Student: The target is a cupin domain-containing protein from Alphaproteobacteria.

Target sequence: MAKVIRVSDKSDIQEAPGLDAVAELGIEYGVLAEMPARGLSFAKGRVPSGGTVPMHAGPGDYALFVTAGSGFLTLYNAEGAETDRLRYAPGDLILFPPNSQHGWINDAETDFEWFGVDIAAG

Starting binder: SEEEEERKIRKYIKRLYKTLRKAEKDLREGKFKKVEKSLEKLLEAADYISELAARASPPVRAEFNRLRSQVLYFLFKYHRAKRRRRREEEE

Computed backbone of the complex, before any changes:
Amino acid sequence: MAKVIRVSDKSDIQEAPGLDAVAELGIEYGVLAEMPARGLSFAKGRVPSGGTVPMHAGPGDYALFVTAGSGFLTLYNAEGAETDRLRYAPGDLILFPPNSQHGWINDAETDFEWFGVDIAAG
Amino acid sequence: SEEEEERKIRKYIKRLYKTLRKAEKDLREGKFKKVEKSLEKLLEAADYISELAARASPPVRAEFNRLRSQVLYFLFKYHRAKRRRRREEEE
């Protein structure tokens, strides 16, 4: 059966998990849906105003669509040195190849929010 | 010596990978309390080692960063699994 899952928190949704704090990263994160047989996980995330997220990476591809807020994506080499700092804005699609070490700086007065698809390493 | 210190860091990284693999197995088997104990150890050790790794050679820093990223990613997997379990128990 088709499902409608509202990524924003502005309306009623039938299957909307709350956001859990992931304190080690400074992220609030909630899984919206999963297709385990295809290795897919769909989620929403949030970094509060003034928040930063330290360097981290996932083992598979990750596609992230910015739904609110503007700030910086920080990129790192394998040794942990920052190599780039890229601005993001609502409507941007950001693609992370496997093991792309990155972080976030939300120095804005509003929250940074996103919708993301985690593609399991195969 | 620097060589001896880096050898100790690499040995510690290997032990942490072993702990992570055990935690991953325990999670697949639904042993959440065991996973939580392993996560506590992993996160505490990662914080402690990060200072040592920052002074290490580039290859060792890269090894540590890979471990740390895998621990943090496992944390996301743990939260997803725990949320699924709570929903099943409420149904």

Tutor: All structures here are computed, and every effect on binding is judged from those predictions rather than measured.

Student: How does the F76M mutant compare with the starting template in affinity?

Tutor: It is predicted to fall far short. Phe76, on the binder's third helix, rests against the target's Leu25 and Tyr29. With a flexible methionine replacing the rigid ring, no reliable binding arrangement emerges.

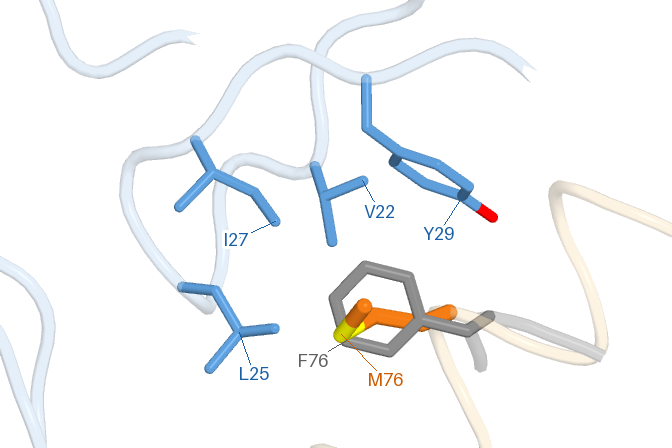
F76M near target Val22, Leu25, Ile27 and Tyr29, with the old side chain gray, the new one orange and target residues blue. Only one of the repeated predictions is pictured each time, with dashes for its possible hydrogen bonds; the description keeps to bonds found in a majority of the models.

Student: Do L43F and P58A together weaken binding?

Tutor: Yes, severely, in the prediction. Leu43, on the second helix, touches target Glu24, and Pro58, on the third, touches target Glu79. The mutant has no dependable placement, and neither substitution can be blamed individually.

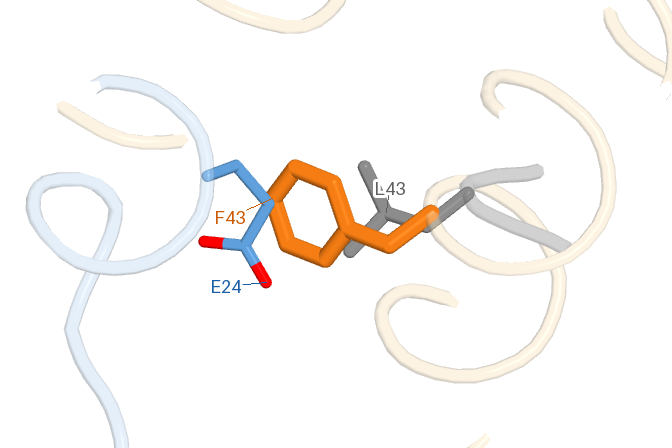
L43F beside target Glu24.

Student: Should I expect F76H to boost binding?

Tutor: No, expect a steep decline. Histidine keeps a ring but is smaller and more polar, which may suit the target's Leu25 and Tyr29 poorly. The complex is too uncertain to confirm that.

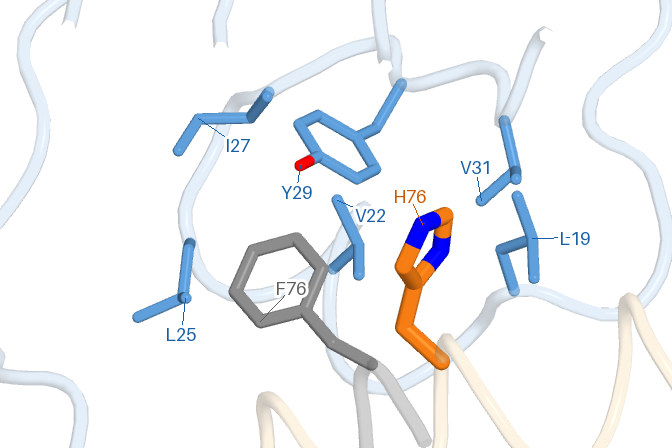
F76H among target Leu19, Val22, Leu25, Ile27, Tyr29 and Val31.

Student: How does L43V with L72F compare with the template?

Tutor: Its predicted binding is far poorer, with no settled fit. The pair shortens the side chain meeting target Glu24 and enlarges a third-helix leucine lying against target Leu25 and His56. Either could be responsible.

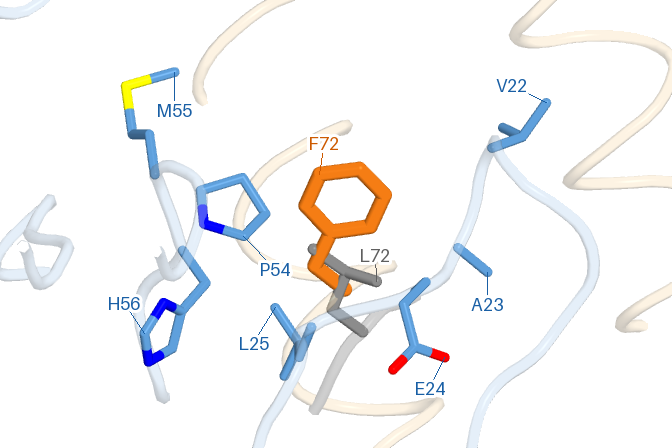
L72F near target Val22, Ala23, Glu24, Leu25, Pro54, Met55 and His56.

Student: Does S38A weaken binding?

Tutor: No, it is predicted to strengthen it, and this mutant becomes the template. Position 38, on the second helix, makes no lasting target contact with either side chain. Elsewhere, binder His79 and Arg80 gain contact with target Tyr29, and Arg80 nestles against Asp118, while binder Arg83 loses its salt bridge to Asp20. Alanine favors helices, so the benefit may be indirect.

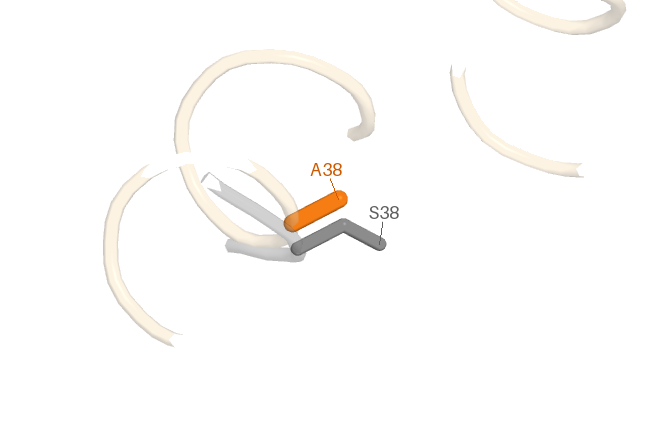
S38A, with no target residue close enough to draw.

Student: Should I expect a boost from R80Q?

Tutor: No, expect a large drop. From the third helix, Arg80 hydrogen-bonds to target Tyr29 and Ser41, lies against Val31 and forms a salt bridge with Asp118. Glutamine is shorter and neutral, so it cannot supply that bridge, and the mutant finds no convincing placement.

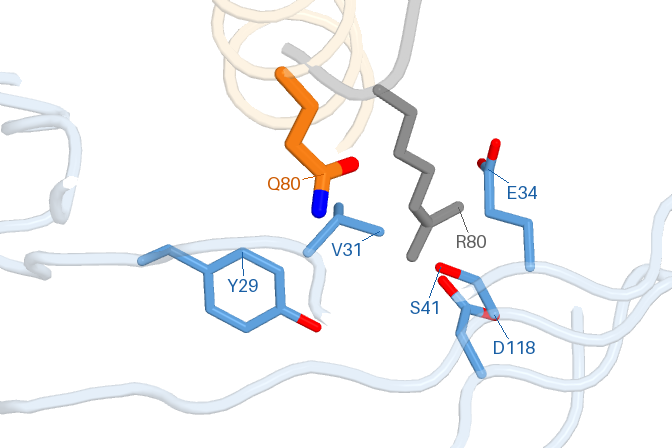
R80Q among target Tyr29, Val31, Glu34, Ser41 and Asp118.

Student: How does Y73F measure up to the template?

Tutor: It is predicted to fall well below it. Tyr73, also on the third helix, leans on the target's Gly58 and Pro59 loop and hydrogen-bonds to Asp118. Removing just the hydroxyl leaves the complex uncertain, which suggests that bond is important.

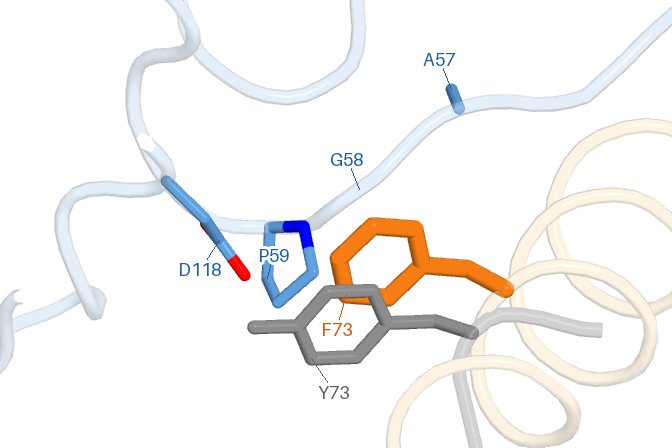
Y73F near target Ala57, Gly58, Pro59 and Asp118.

Student: Does R80K weaken binding?

Tutor: Yes, greatly, in the model. Lysine keeps the contact with target Val31 and the hydrogen bond to Ser41, but loses Tyr29 and the Asp118 salt bridge. Positive charge alone seems insufficient, probably because arginine's broad, forked tip can serve several partners at once.

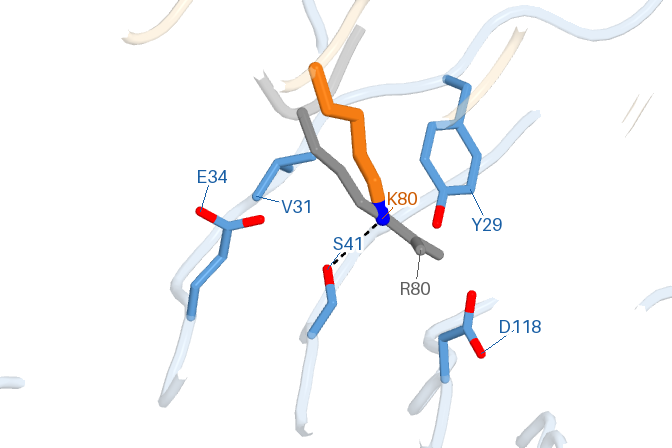
R80K among target Tyr29, Val31, Glu34, Ser41 and Asp118.

Student: Should I expect R80H to improve binding?

Tutor: No, expect a decline, though a milder one than with glutamine or lysine. Histidine still touches target Val31 and finds a hydrogen bond to Glu34, perhaps partial compensation for giving up Tyr29, Ser41 and Asp118.

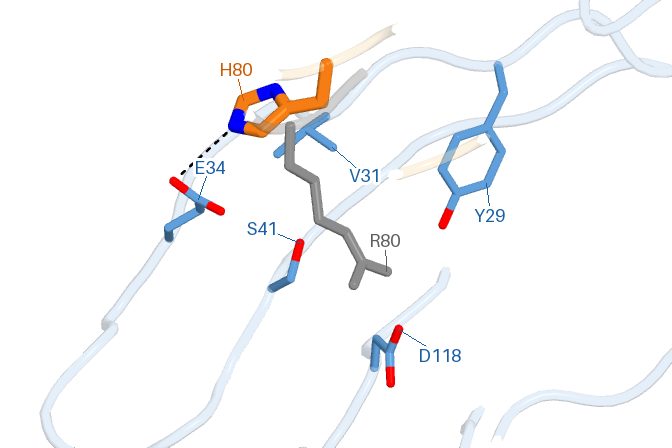
R80H among target Tyr29, Val31, Glu34, Ser41 and Asp118.

Student: How does the S69M mutant compare?

Tutor: It is predicted to trail the template badly. Ser69, on the third helix, hydrogen-bonds to the backbone of target Ala57. Methionine trades that for packing against Met55, His56 and Gln101, and binder Arg68 loses its bond to the Met55 backbone. Nonpolar bulk seems to disturb this loop's polar contacts.

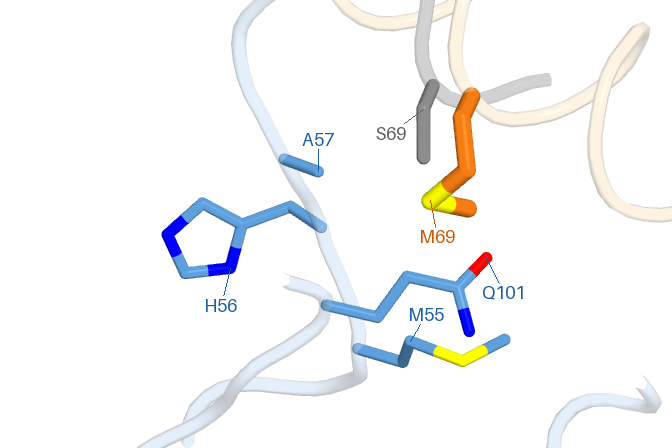
S69M near target Met55, His56, Ala57 and Gln101.

Student: Does L75S weaken binding?

Tutor: Yes, the predicted loss is large. Leu75, on the third helix, covers target Val22 and Glu24, whereas serine touches only Glu24. Binder Arg68 and Ser69 also lose their bonds to the target backbone, so removing this hydrophobic support may shift the helix.

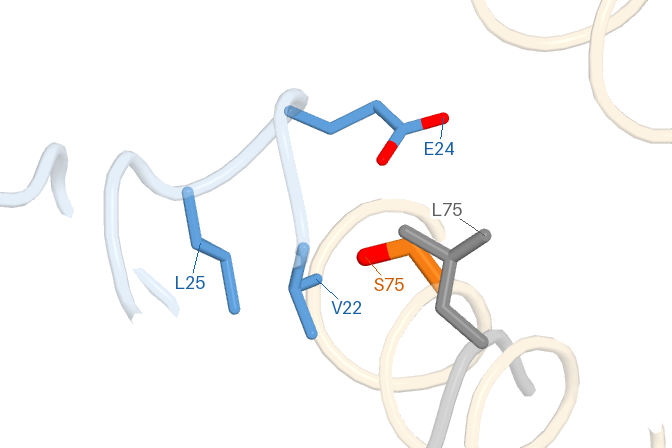
L75S near target Val22, Glu24 and Leu25.

Student: Should I expect a gain from L75E?

Tutor: No, expect a sharp fall, with no trustworthy complex. Glutamate would put a negative charge beside the target's nonpolar Val22 and acidic Glu24, probably a poor match for both.

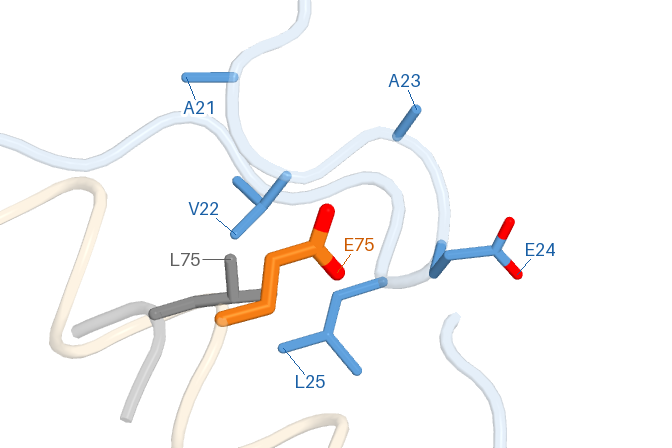
L75E near target Ala21, Val22, Ala23, Glu24 and Leu25.

Student: How does S69N compare with the template?

Tutor: It is predicted to outperform it, and becomes the new template. Asparagine stays against target Ala57, but hydrogen-bonds to Gln101 in place of the Ala57 backbone. Its amide plausibly adds reach while keeping the polarity that methionine lacks.

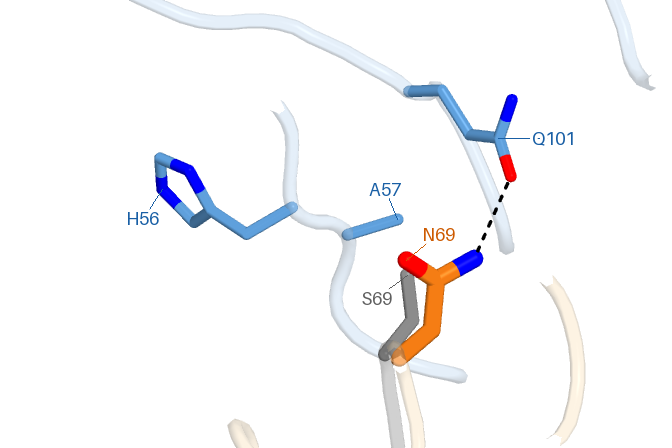
S69N near target His56, Ala57 and Gln101.

Student: Does F76A weaken binding?

Tutor: Yes, it is predicted to. Alanine loses the ring's contacts with target Leu25 and Tyr29, and binder Leu75 and His79 slip from Val22 and Tyr29, respectively. It likely leaves a hydrophobic patch unfilled.

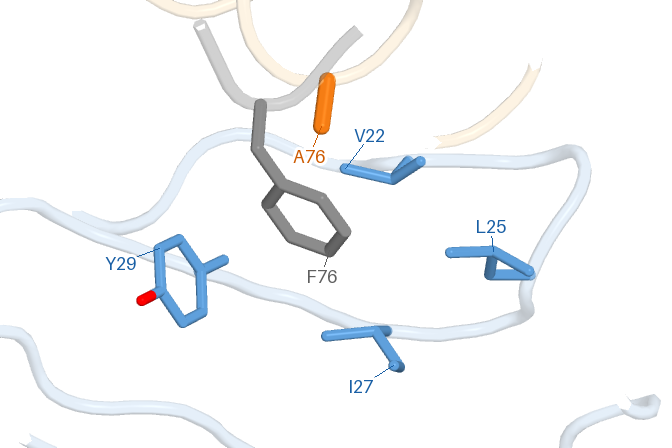
F76A near target Val22, Leu25, Ile27 and Tyr29.

Student: Should I expect R68F to boost binding?

Tutor: No, expect a major decline. Arg68 reaches from the third helix to hydrogen-bond with the backbone of target Met55. Phenylalanine cannot make that bond and finds no steady contact instead, which probably releases an anchor on this loop.

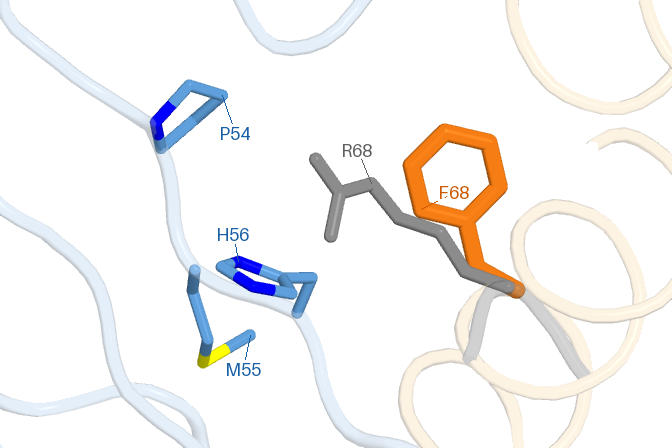
R68F near target Pro54, Met55 and His56.

Student: How does A62R with F76M compare with the template?

Tutor: It is predicted to surpass it, so both substitutions are carried forward. On the third helix, Arg62 keeps alanine's contact with target Ala78 and adds a salt bridge to Glu79. Met76 retains target Leu25 and Tyr29 and extends to Val22 and Ile27, although binder Arg80 loses its bond to Ser41. F76M alone fares badly in the starting design, but this mutant also carries S38A and S69N, so neither new substitution can take the credit alone.

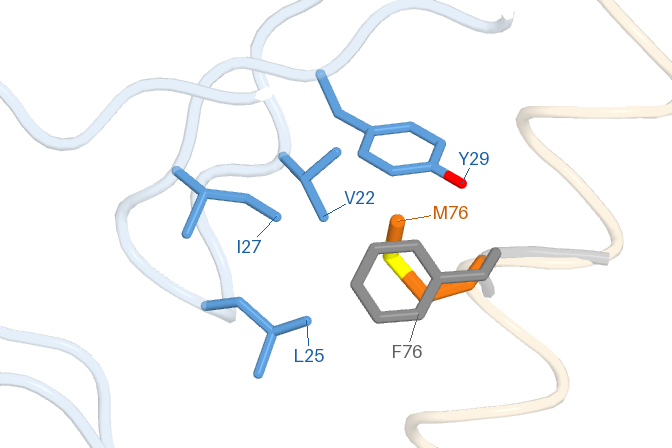
F76M near target Val22, Leu25, Ile27 and Tyr29.

Student: Does L72Y weaken binding?

Tutor: No, predicted binding looks unaffected, and the template keeps leucine. Tyrosine adds target Glu24 and His56 to the existing Leu25 contact. There seems to be room for a ring, but the extra contact brings no clear benefit.

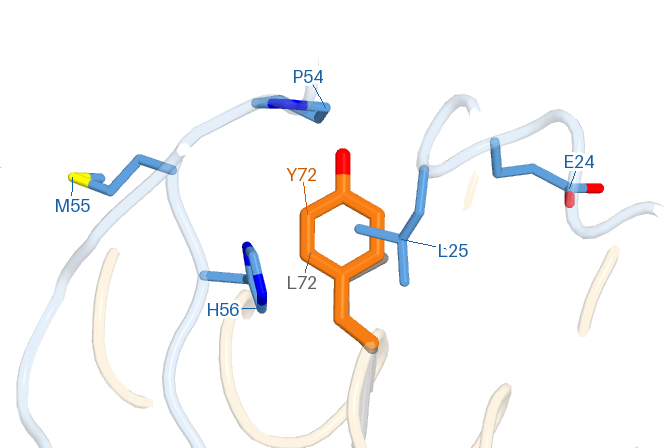
L72Y near target Glu24, Leu25, Pro54, Met55 and His56.

Student: Should I expect P59K to boost binding?

Tutor: No, expect little change, so the template stays. Neither proline nor lysine at this early third-helix position holds a contact with the target.

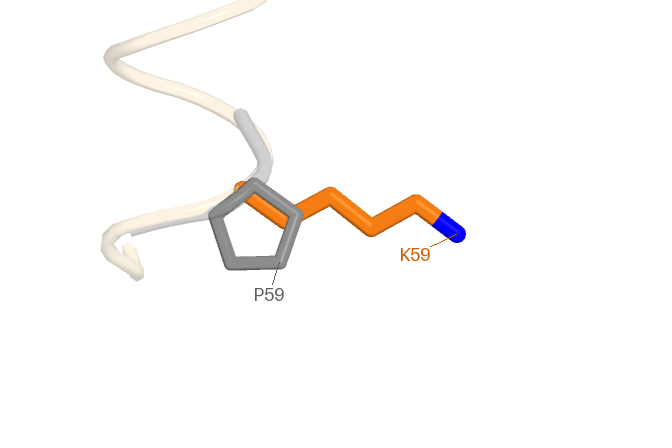
P59K, with no target residue close enough to draw.

Student: How does R61K compare with the template?

Tutor: It is predicted to match it closely and is not adopted. Both long, positive side chains lie against target Glu79 from the third helix, so arginine's particular tip seems unnecessary here.

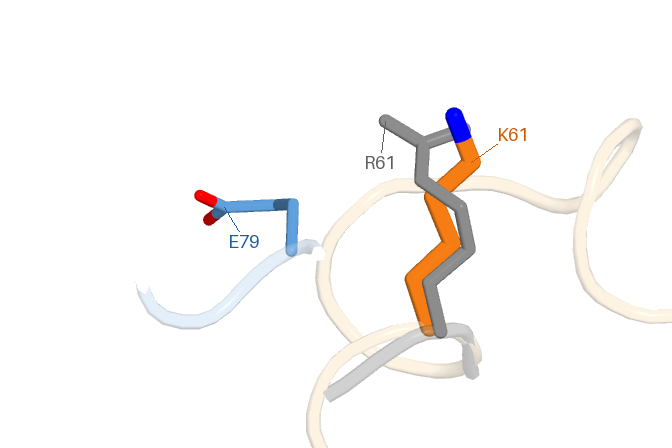
R61K beside target Glu79.

Student: Which design is best overall?

Tutor: The one carrying S38A, A62R, S69N and F76M. It is predicted to bind far better than the starting design, with a confidently modelled interface.

Final binder: SEEEEERKIRKYIKRLYKTLRKAEKDLREGKFKKVEKALEKLLEAADYISELAARASPPVRREFNRLRNQVLYFLMKYHRAKRRRRREEEE

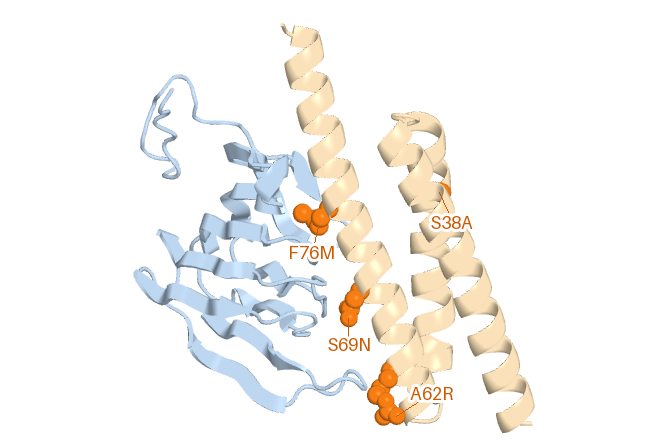
The final complex, with the target pale blue, the binder pale orange and side chains that differ from the start as orange spheres.

Student: What does this target want from a binder?

Tutor: The predictions favor a third helix that combines hydrophobic packing with precise polar contacts. Binder Tyr73 and Arg80 both engage target Asp118, and no replacement tried at either holds up. Along the target loop around Met55 and Ala57, they favor hydrogen-bonding side chains: Arg68, and Asn69, which in the final model bonds to both Ala57 and Gln101.

For the target surface formed by Val22, Leu25, Ile27 and Tyr29, they favor leucine at binder position 75 and a sizeable nonpolar residue at 76, with methionine succeeding only alongside the other changes. Arg62 complements target Glu79, and Ala38 appears to help indirectly. Binder Asn65 also bonds to the target backbone, and Arg83, Arg84 and Arg86 pair with target Asp20 or Glu34, though none of these is varied.

Positions 59, 61 and 72 tolerate their single substitutions. The predictions argue against removing the hydroxyl at 73, replacing arginine at 80, nonpolar bulk at 68 or 69, and small or polar side chains at 75 or 76.